Editing an antibody Fv against ribosomal protein L17

The target was bacterial 50S ribosomal protein L17: MKHRNGNKKLNLPTDQRLALIKQLVRNLVSNKSIKTTSARAKQASQFAEKLITIAKNDTVVNRRHAFKLINNKEFVKLLFNIASSYKERDGGYTRIIKCGLRKGDSAEMSMLELV

The starting Fv, numbered sequentially along each chain, was: VH: QVQLVQSGAEVKKPGSSVKVSCKASGGIFYFFALGWVRQAPGQGLEWVGSVIPFSGTKNYARKFQGRVTITADKSSNIAYMELTSLRFEDTAVYYCARVIVEVLDPGTPYPVNLENVWGQGTTVTVSS VL: QSALTQPPSASGSPGQSVTISCTGTYNDIGGDNSFSWYQQHAGKVPKLMIFEDSQRPSGVPDRFSGSKSGNTASLTVSGLQAEDEADYYCSSADYSQNIIVFGGGTKLTVL

The predicted pose of the binder on its target:
Amino acid sequence: MKHRNGNKKLNLPTDQRLALIKQLVRNLVSNKSIKTTSARAKQASQFAEKLITIAKNDTVVNRRHAFKLINNKEFVKLLFNIASSYKERDGGYTRIIKCGLRKGDSAEMSMLELV
Amino acid sequence: QVQLVQSGAEVKKPGSSVKVSCKASGGIFYFFALGWVRQAPGQGLEWVGSVIPFSGTKNYARKFQGRVTITADKSSNIAYMELTSLRFEDTAVYYCARVIVEVLDPGTPYPVNLENVWGQGTTVTVSS
Amino acid sequence: QSALTQPPSASGSPGQSVTISCTGTYNDIGGDNSFSWYQQHAGKVPKLMIFEDSQRPSGVPDRFSGSKSGNTASLTVSGLQAEDEADYYCSSADYSQNIIVFGGGTKLTVL
Repeated sequence: MKHRNGNKKLNLPTDQRLALIKQLVRNLVSNKSIKTTSARAKQASQFAEKLITIAKNDTVVNRRHAFKLINNKEFVKLLFNIASSYKERDGGYTRIIKCGLRKGDSAEMSMLELV
Repeated sequence: QVQLVQSGAEVKKPGSSVKVSCKASGGIFYFFALGWVRQAPGQGLEWVGSVIPFSGTKNYARKFQGRVTITADKSSNIAYMELTSLRFEDTAVYYCARVIVEVLDPGTPYPVNLENVWGQGTTVTVSS
Repeated sequence: QSALTQPPSASGSPGQSVTISCTGTYNDIGGDNSFSWYQQHAGKVPKLMIFEDSQRPSGVPDRFSGSKSGNTASLTVSGLQAEDEADYYCSSADYSQNIIVFGGGTKLTVL
């Protein structure tokens, strides 16, 4: 298992780190909740909230902006569909629930969920 | 509230195939990760497999590799489990259920538990 | 043979507490993993009672509790009631296959 990347500071090249965060956000939005390390959950939460803020107002400009950030047309359609439920909310679209330590590498684990 | 509705019971002969469907309805259009679990008469629960949305990652139990194909049609929100080369021991109730996914590295999400969104089950009977 | 070992049966009288154990038999199962517990009444779909070793989904009474020590998980049902009579399955991830595995099940009888 690749446990060494579970700390707060991701030790990957910048493009690999961004790809991981994008994967986390795609899984978060499609599954509504995912399990990951606490450090990754915090980073994915920040990116997911940025995407939801963009997607709350469904315009051509905002769809292009979301596509530029996530580069997946199918996901952008999903994102804008779910973001409509957050129109009356000003932030706080995700939550992180601590799950304890993974014994092998002691990585702190969390559930990351859409509210 | 999301509900999972499965296709009806099937009676099949040994050596044939079965394709069970699972339709998600009643909620926001989501591409949920779905797991397939079976239960033979009088027996316990057994994992068959899953396919994770967007990544396409397949998590099939070893005993079914080569015989099972799990797919999803995102436009209709229907998942399918096809099991080929049926044997008498494949007689079981087959369930689809929503899974929680763990994501640690790019390209390798996997299921960690089932949630309380289950299909009603599809009985597959393999009989001569 | 399941990779998670449960006793085949357990019993108790109404009002008592019963504990069902679940032990992983491989390092890839149970040790670093969280455990879940499912309740299944005859002819019904399974219901998640415990996840992440000790968390209860909404609607599960707090008389159901879970814990873990090493590679052994425990489900405790306190204040036993007649409707608690069911089959109980533990589960955990199997990292060698990246799948979910289940214990063989425990039939809980309320005397």

All structures and binding outcomes here were computed predictions, not measurements.

When heavy-chain P53E and F54L and light-chain N98S were introduced, the predicted complex was weaker than with the starting Fv, which remained the reference. In CDR-H2, F54 had rested against target S30, N72, E74, F75 and L78, while P53 grazed the surface. N98, in CDR-L3, had no lasting contact. The variant could not be placed reliably, so the cause is uncertain, though losing an aromatic ring and a loop-stiffening proline may have contributed.

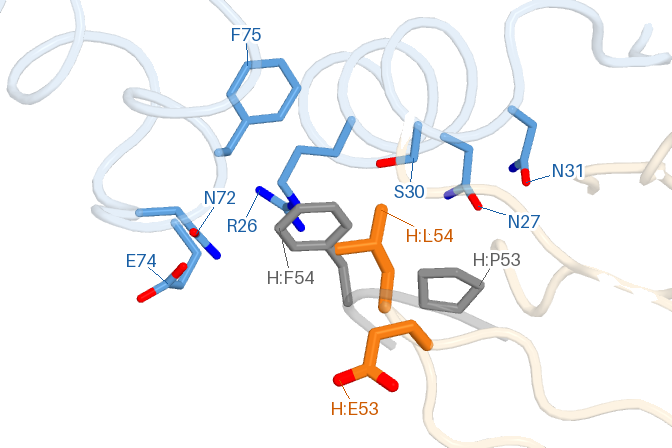
Heavy-chain P53E and F54L near target S30, N31 and F75, with old side chains gray, new ones orange and target residues blue. The close-ups each come from a single predicted structure, whose polar contacts are dashed; the discussion ignores those that don't recur across predictions.

Carrying light-chain D32N and Y95N, the modelled complex appeared more stable, and this variant became the reference. In CDR-L1, N32 kept the hydrogen bond to the backbone of target G104 and added packing against target R102. In CDR-L3, position 95 lost only a glancing contact with target M1. The neutral amide at 32 may have fitted better, but neither edit was tested alone.

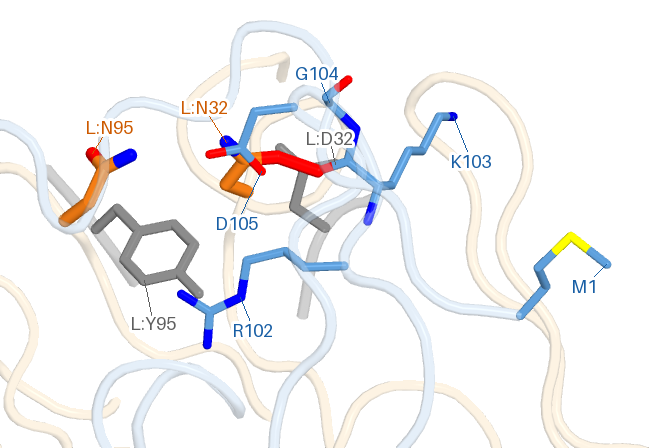
Light-chain D32N and Y95N with target M1, R102 and G104.

For the variant with heavy-chain V103I and P109I and light-chain N95Y, expected binding was on par with the reference's, and the edits were dropped. In CDR-H3, I103 kept its backbone hydrogen bonds to target K35 and T36 but stopped packing against target Q23. Heavy-chain I109 and light-chain Y95 only brushed the target. The Fv shifted, gaining packing on target S33, N81 and M109 while heavy-chain F54 left target E74, F75 and L78, changes that perhaps cancelled out.

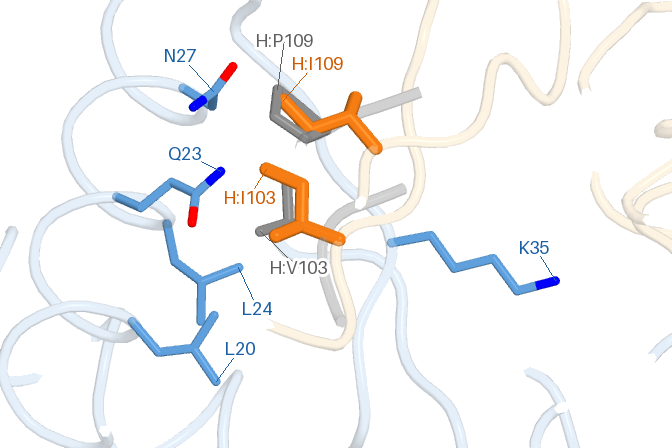
Heavy-chain V103I and P109I with target Q23, L24 and N27.

When heavy-chain V101Q and light-chain N95Y were introduced, the predicted complex was far weaker, so the reference stood. V101, in CDR-H3, had paired its backbone with that of target K35, whereas light-chain N95 made no consistent contact. Glutamine can form the same backbone bond, and without a dependable model of the variant, the contacts did not explain the loss.

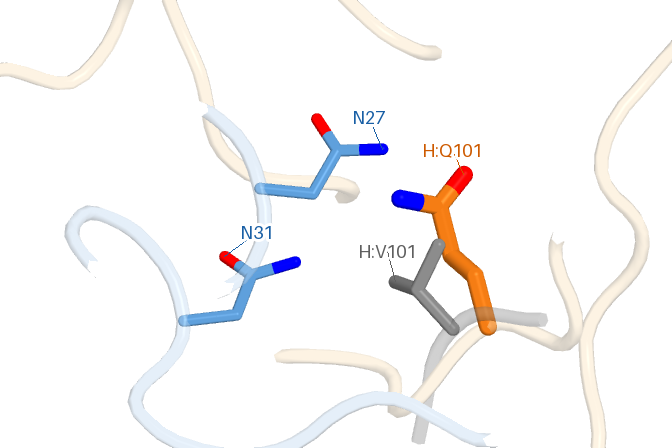
Heavy-chain V101Q with target N27 and N31.

Carrying heavy-chain I28V and V101Q and light-chain N95Y, the modelled complex appeared far less stable than the reference, and nothing was kept. I28, in CDR-H1, had leaned on target I82. Shortening it by one carbon did not rescue the other two edits, and again no reliable binding arrangement emerged.

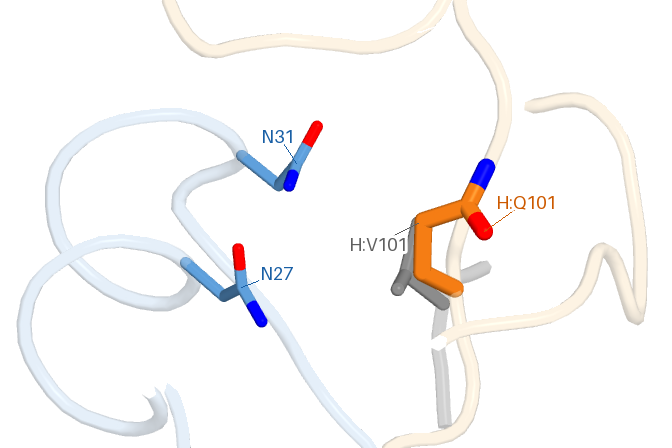
Heavy-chain V101Q in this variant, beside target N27 and N31.

For the variant with heavy-chain V101Q, L104D and V112I, all in CDR-H3, expected binding was stronger, making it the new reference. Q101 preserved the backbone bond to target K35. Position 104 traded packing on target T36 for salt bridges to target R40 and R102, and the larger I112 settled against target K35 and M111. As the Fv shifted, heavy-chain F31 took over target S30 and F75 from heavy-chain F54 and also reached target R26. A carboxylate between two arginines plausibly helped, and Q101 was evidently tolerated in this combination.

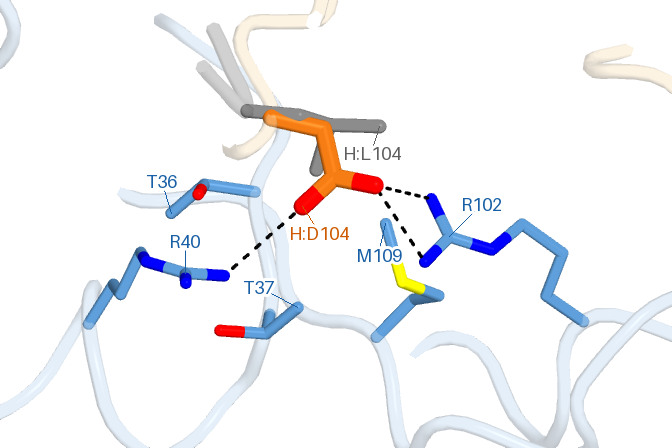
Heavy-chain L104D with target T36, R40 and R102.

When heavy-chain F32Q and light-chain Y26D and G30N were introduced, the computed complex was weaker, and the variant was set aside. In CDR-L1, Y26 had lain against target K103, which the shorter aspartate hardly reached. Light-chain position 30 and heavy-chain position 32, in CDR-H1, stayed marginal. Heavy-chain F31 and R98 also lost packing on target R26 and N31, respectively, suggesting that the removed rings had helped support the wider interface.

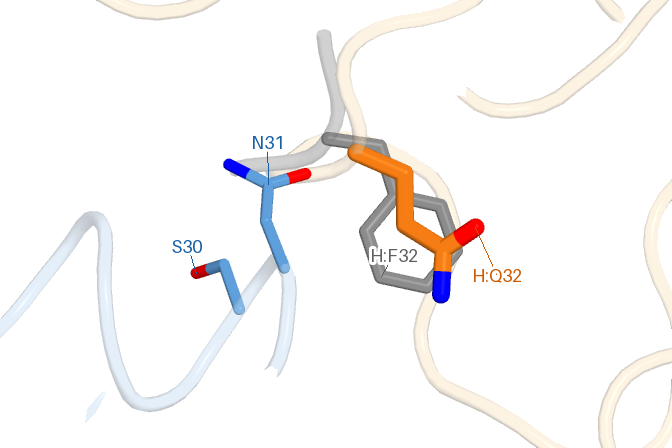
Heavy-chain F32Q with target S30 and N31.

Carrying heavy-chain I100K and light-chain G31S and F51W, the predicted complex appeared much less stable than the reference, which was retained. In CDR-H3, I100 had packed against target N31 and S33; lysine instead reached target M111 and formed a salt bridge with target E113. Light-chain W51, in the framework, added contact with target I97, while S31 in CDR-L1 stayed peripheral. However, the Fv moved, heavy-chain F31 lost its packing, and heavy-chain R98 approached the like-charged target K32. Those costs apparently outweighed the new contacts.

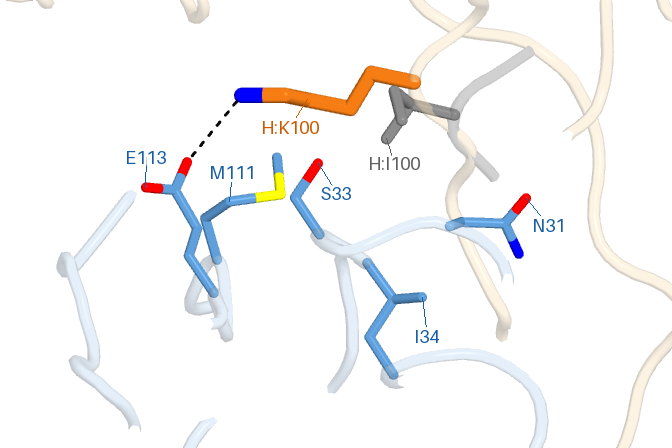
Heavy-chain I100K with target S33, M111 and E113.

For the variant with heavy-chain F31E and light-chain G30S and F51H, expected binding was far weaker than the reference's, and it was discarded. In CDR-H1, glutamate formed a salt bridge with target R26 but gave up the ring's contacts with target S30 and F75. Light-chain H51 only skimmed target M111, where phenylalanine had packed, and light-chain S30 remained at the fringe. Polar replacements probably served these two nonpolar contacts poorly.

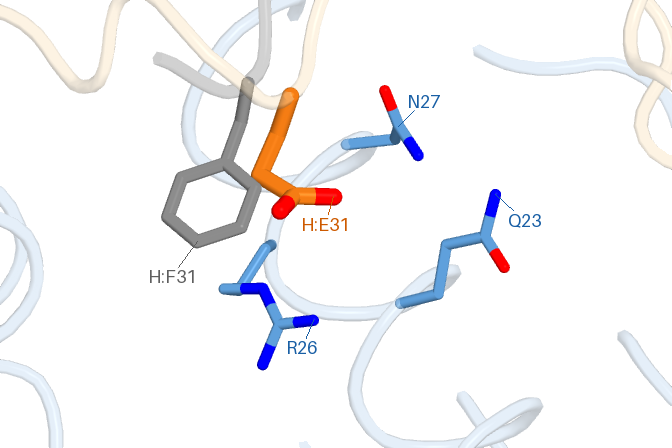
Heavy-chain F31E with target Q23, R26 and N27, the old binder overlaid on the new pose.

When heavy-chain I100V and light-chain S34N and F51Y were introduced, the modelled complex was weaker, leaving the reference unchanged. Light-chain N34, in CDR-L1, still hydrogen-bonded to target K35, and light-chain Y51 still met target M111. Heavy-chain V100, however, left target N31 and S33 for M111. The Fv repositioned, gaining contacts through heavy-chain Y30 and F54 but pulling heavy-chain F31 off target R26 and F75, which may have been the greater loss.

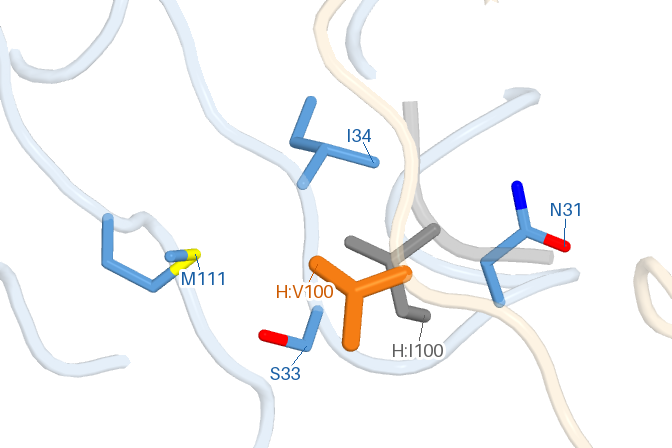
Heavy-chain I100V with target N31, S33 and M111.

Carrying heavy-chain F54Y and V103A and light-chain G31A, the computed complex appeared far less stable than the reference, and the edits were dropped. Heavy-chain F54 and light-chain G31 had been peripheral, whereas heavy-chain V103 had packed against target L24 and bonded through its backbone to target K35 and T36. Alanine may have been too small to fill that site, although no trustworthy arrangement was available to check.

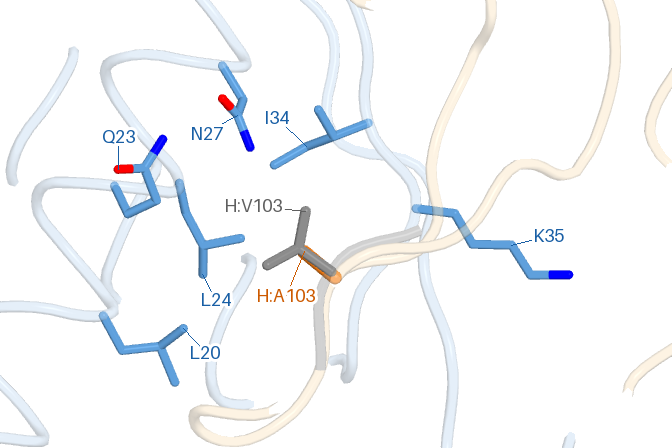
Heavy-chain V103A with target L24, I34 and K35.

For the variant with heavy-chain V103I and P109I, expected binding was stronger than the reference's, and both edits were carried forward. I103 kept its backbone bonds and extended its packing from target L24 to Q23 and N27. I109 still only grazed target Q23, but the backbone of heavy-chain G107 gained a hydrogen bond to it. This closer fit seemingly outweighed the loss of both salt bridges from heavy-chain D104. The same pair had brought no gain alongside light-chain N95Y on an earlier reference, so context mattered.

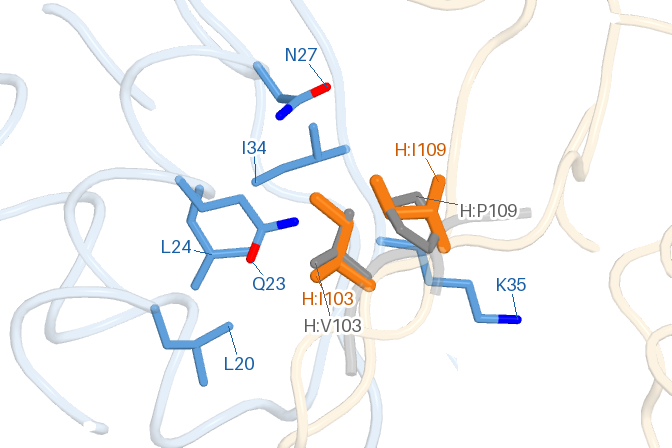
Heavy-chain V103I and P109I with target Q23, L24, N27 and I34.

When heavy-chain I28V and light-chain N95Y were introduced, the predicted complex was essentially no different, so the reference stayed. Valine rested on target L78 just as isoleucine had, and light-chain position 95 had no persistent contact either way. Heavy-chain I112 slipped off target M111 at little apparent cost.

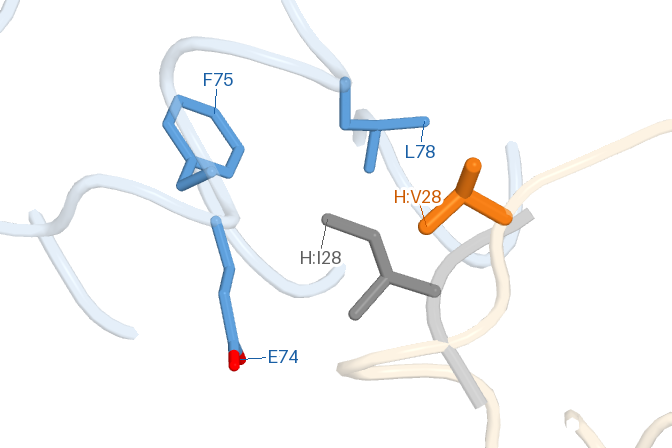
Heavy-chain I28V with target E74, F75 and L78.

Carrying heavy-chain I100T and I103V and light-chain Q55H, the modelled complex appeared much less stable than the reference, and none was kept. T100 moved from target S33 to M111. V103 retained its backbone bonds and contact with target L24 but exchanged target Q23 and N27 for I34. In CDR-L2, H55 met target I97 as glutamine had. Shrinking two CDR-H3 side chains, and making one polar, probably loosened the loop's fit.

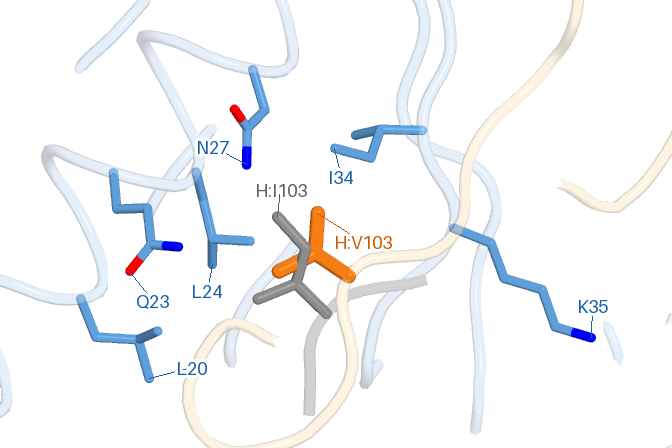
Heavy-chain I103V with target Q23, L24, N27 and I34.

For the variant with heavy-chain I28V, Y30E and V99A, expected binding was stronger, and it became the reference. In CDR-H1, V28 packed against target E74 as well as L78, and E30 brushed target N72, where tyrosine had made no steady contact. In CDR-H3, A99 lost a faint contact with target N31. New hydrogen bonds joined the heavy-chain F31 backbone to target N31 and heavy-chain Q101 to target N27, although some packing on target Q23, S33 and M111 disappeared. Since I28V had brought no gain earlier, its companions may have helped the loops settle.

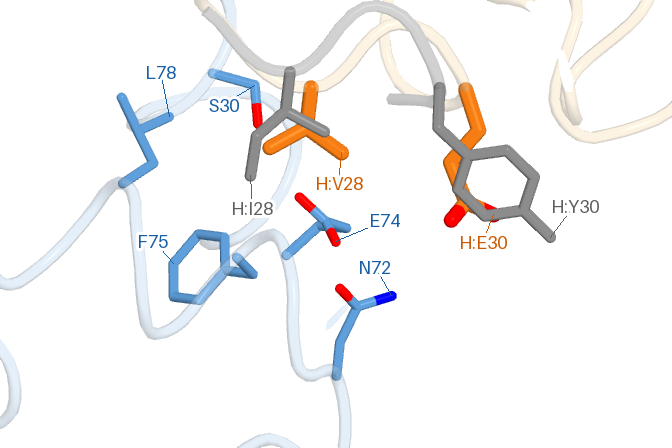
Heavy-chain I28V and Y30E with target N72, E74 and L78.

That variant was the best overall, predicted to bind far better than the start. It carried heavy-chain I28V, Y30E, V99A, V101Q, V103I, L104D, P109I and V112I, plus light-chain D32N and Y95N.

Its sequence was: VH: QVQLVQSGAEVKKPGSSVKVSCKASGGVFEFFALGWVRQAPGQGLEWVGSVIPFSGTKNYARKFQGRVTITADKSSNIAYMELTSLRFEDTAVYYCARAIQEIDDPGTIYPINLENVWGQGTTVTVSS VL: QSALTQPPSASGSPGQSVTISCTGTYNDIGGNNSFSWYQQHAGKVPKLMIFEDSQRPSGVPDRFSGSKSGNTASLTVSGLQAEDEADYYCSSADNSQNIIVFGGGTKLTVL

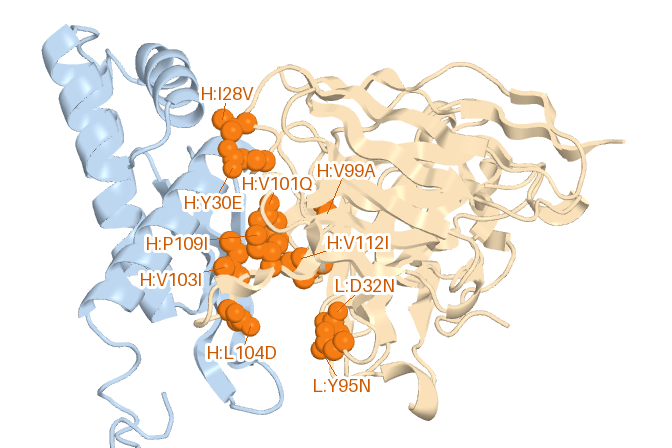
The final complex, with the target pale blue, the binder pale orange and side chains that differ from the start as orange spheres.

Against this target, the predictions favored a CDR-H3 that bonded to the target strand at K35 and T36 through the backbone of heavy-chain positions 101 and 103, with a branched hydrophobic side chain at 103 against target L24. They also favored acidic partners for the target's basic residues: heavy-chain E102 for R102, heavy-chain D105 for R40 and light-chain E52 for K35. Around this core, the preferred design had phenylalanine at heavy-chain 31 and light-chain 51, an aliphatic residue at heavy-chain 28 and isoleucine at heavy-chain 100.

The predictions disfavored replacing that isoleucine or either phenylalanine, trimming heavy-chain 103 to alanine, and gaining a salt bridge at the expense of heavy-chain F31's packing. Because every variant combined edits, these preferences are inferences from patterns rather than isolated effects.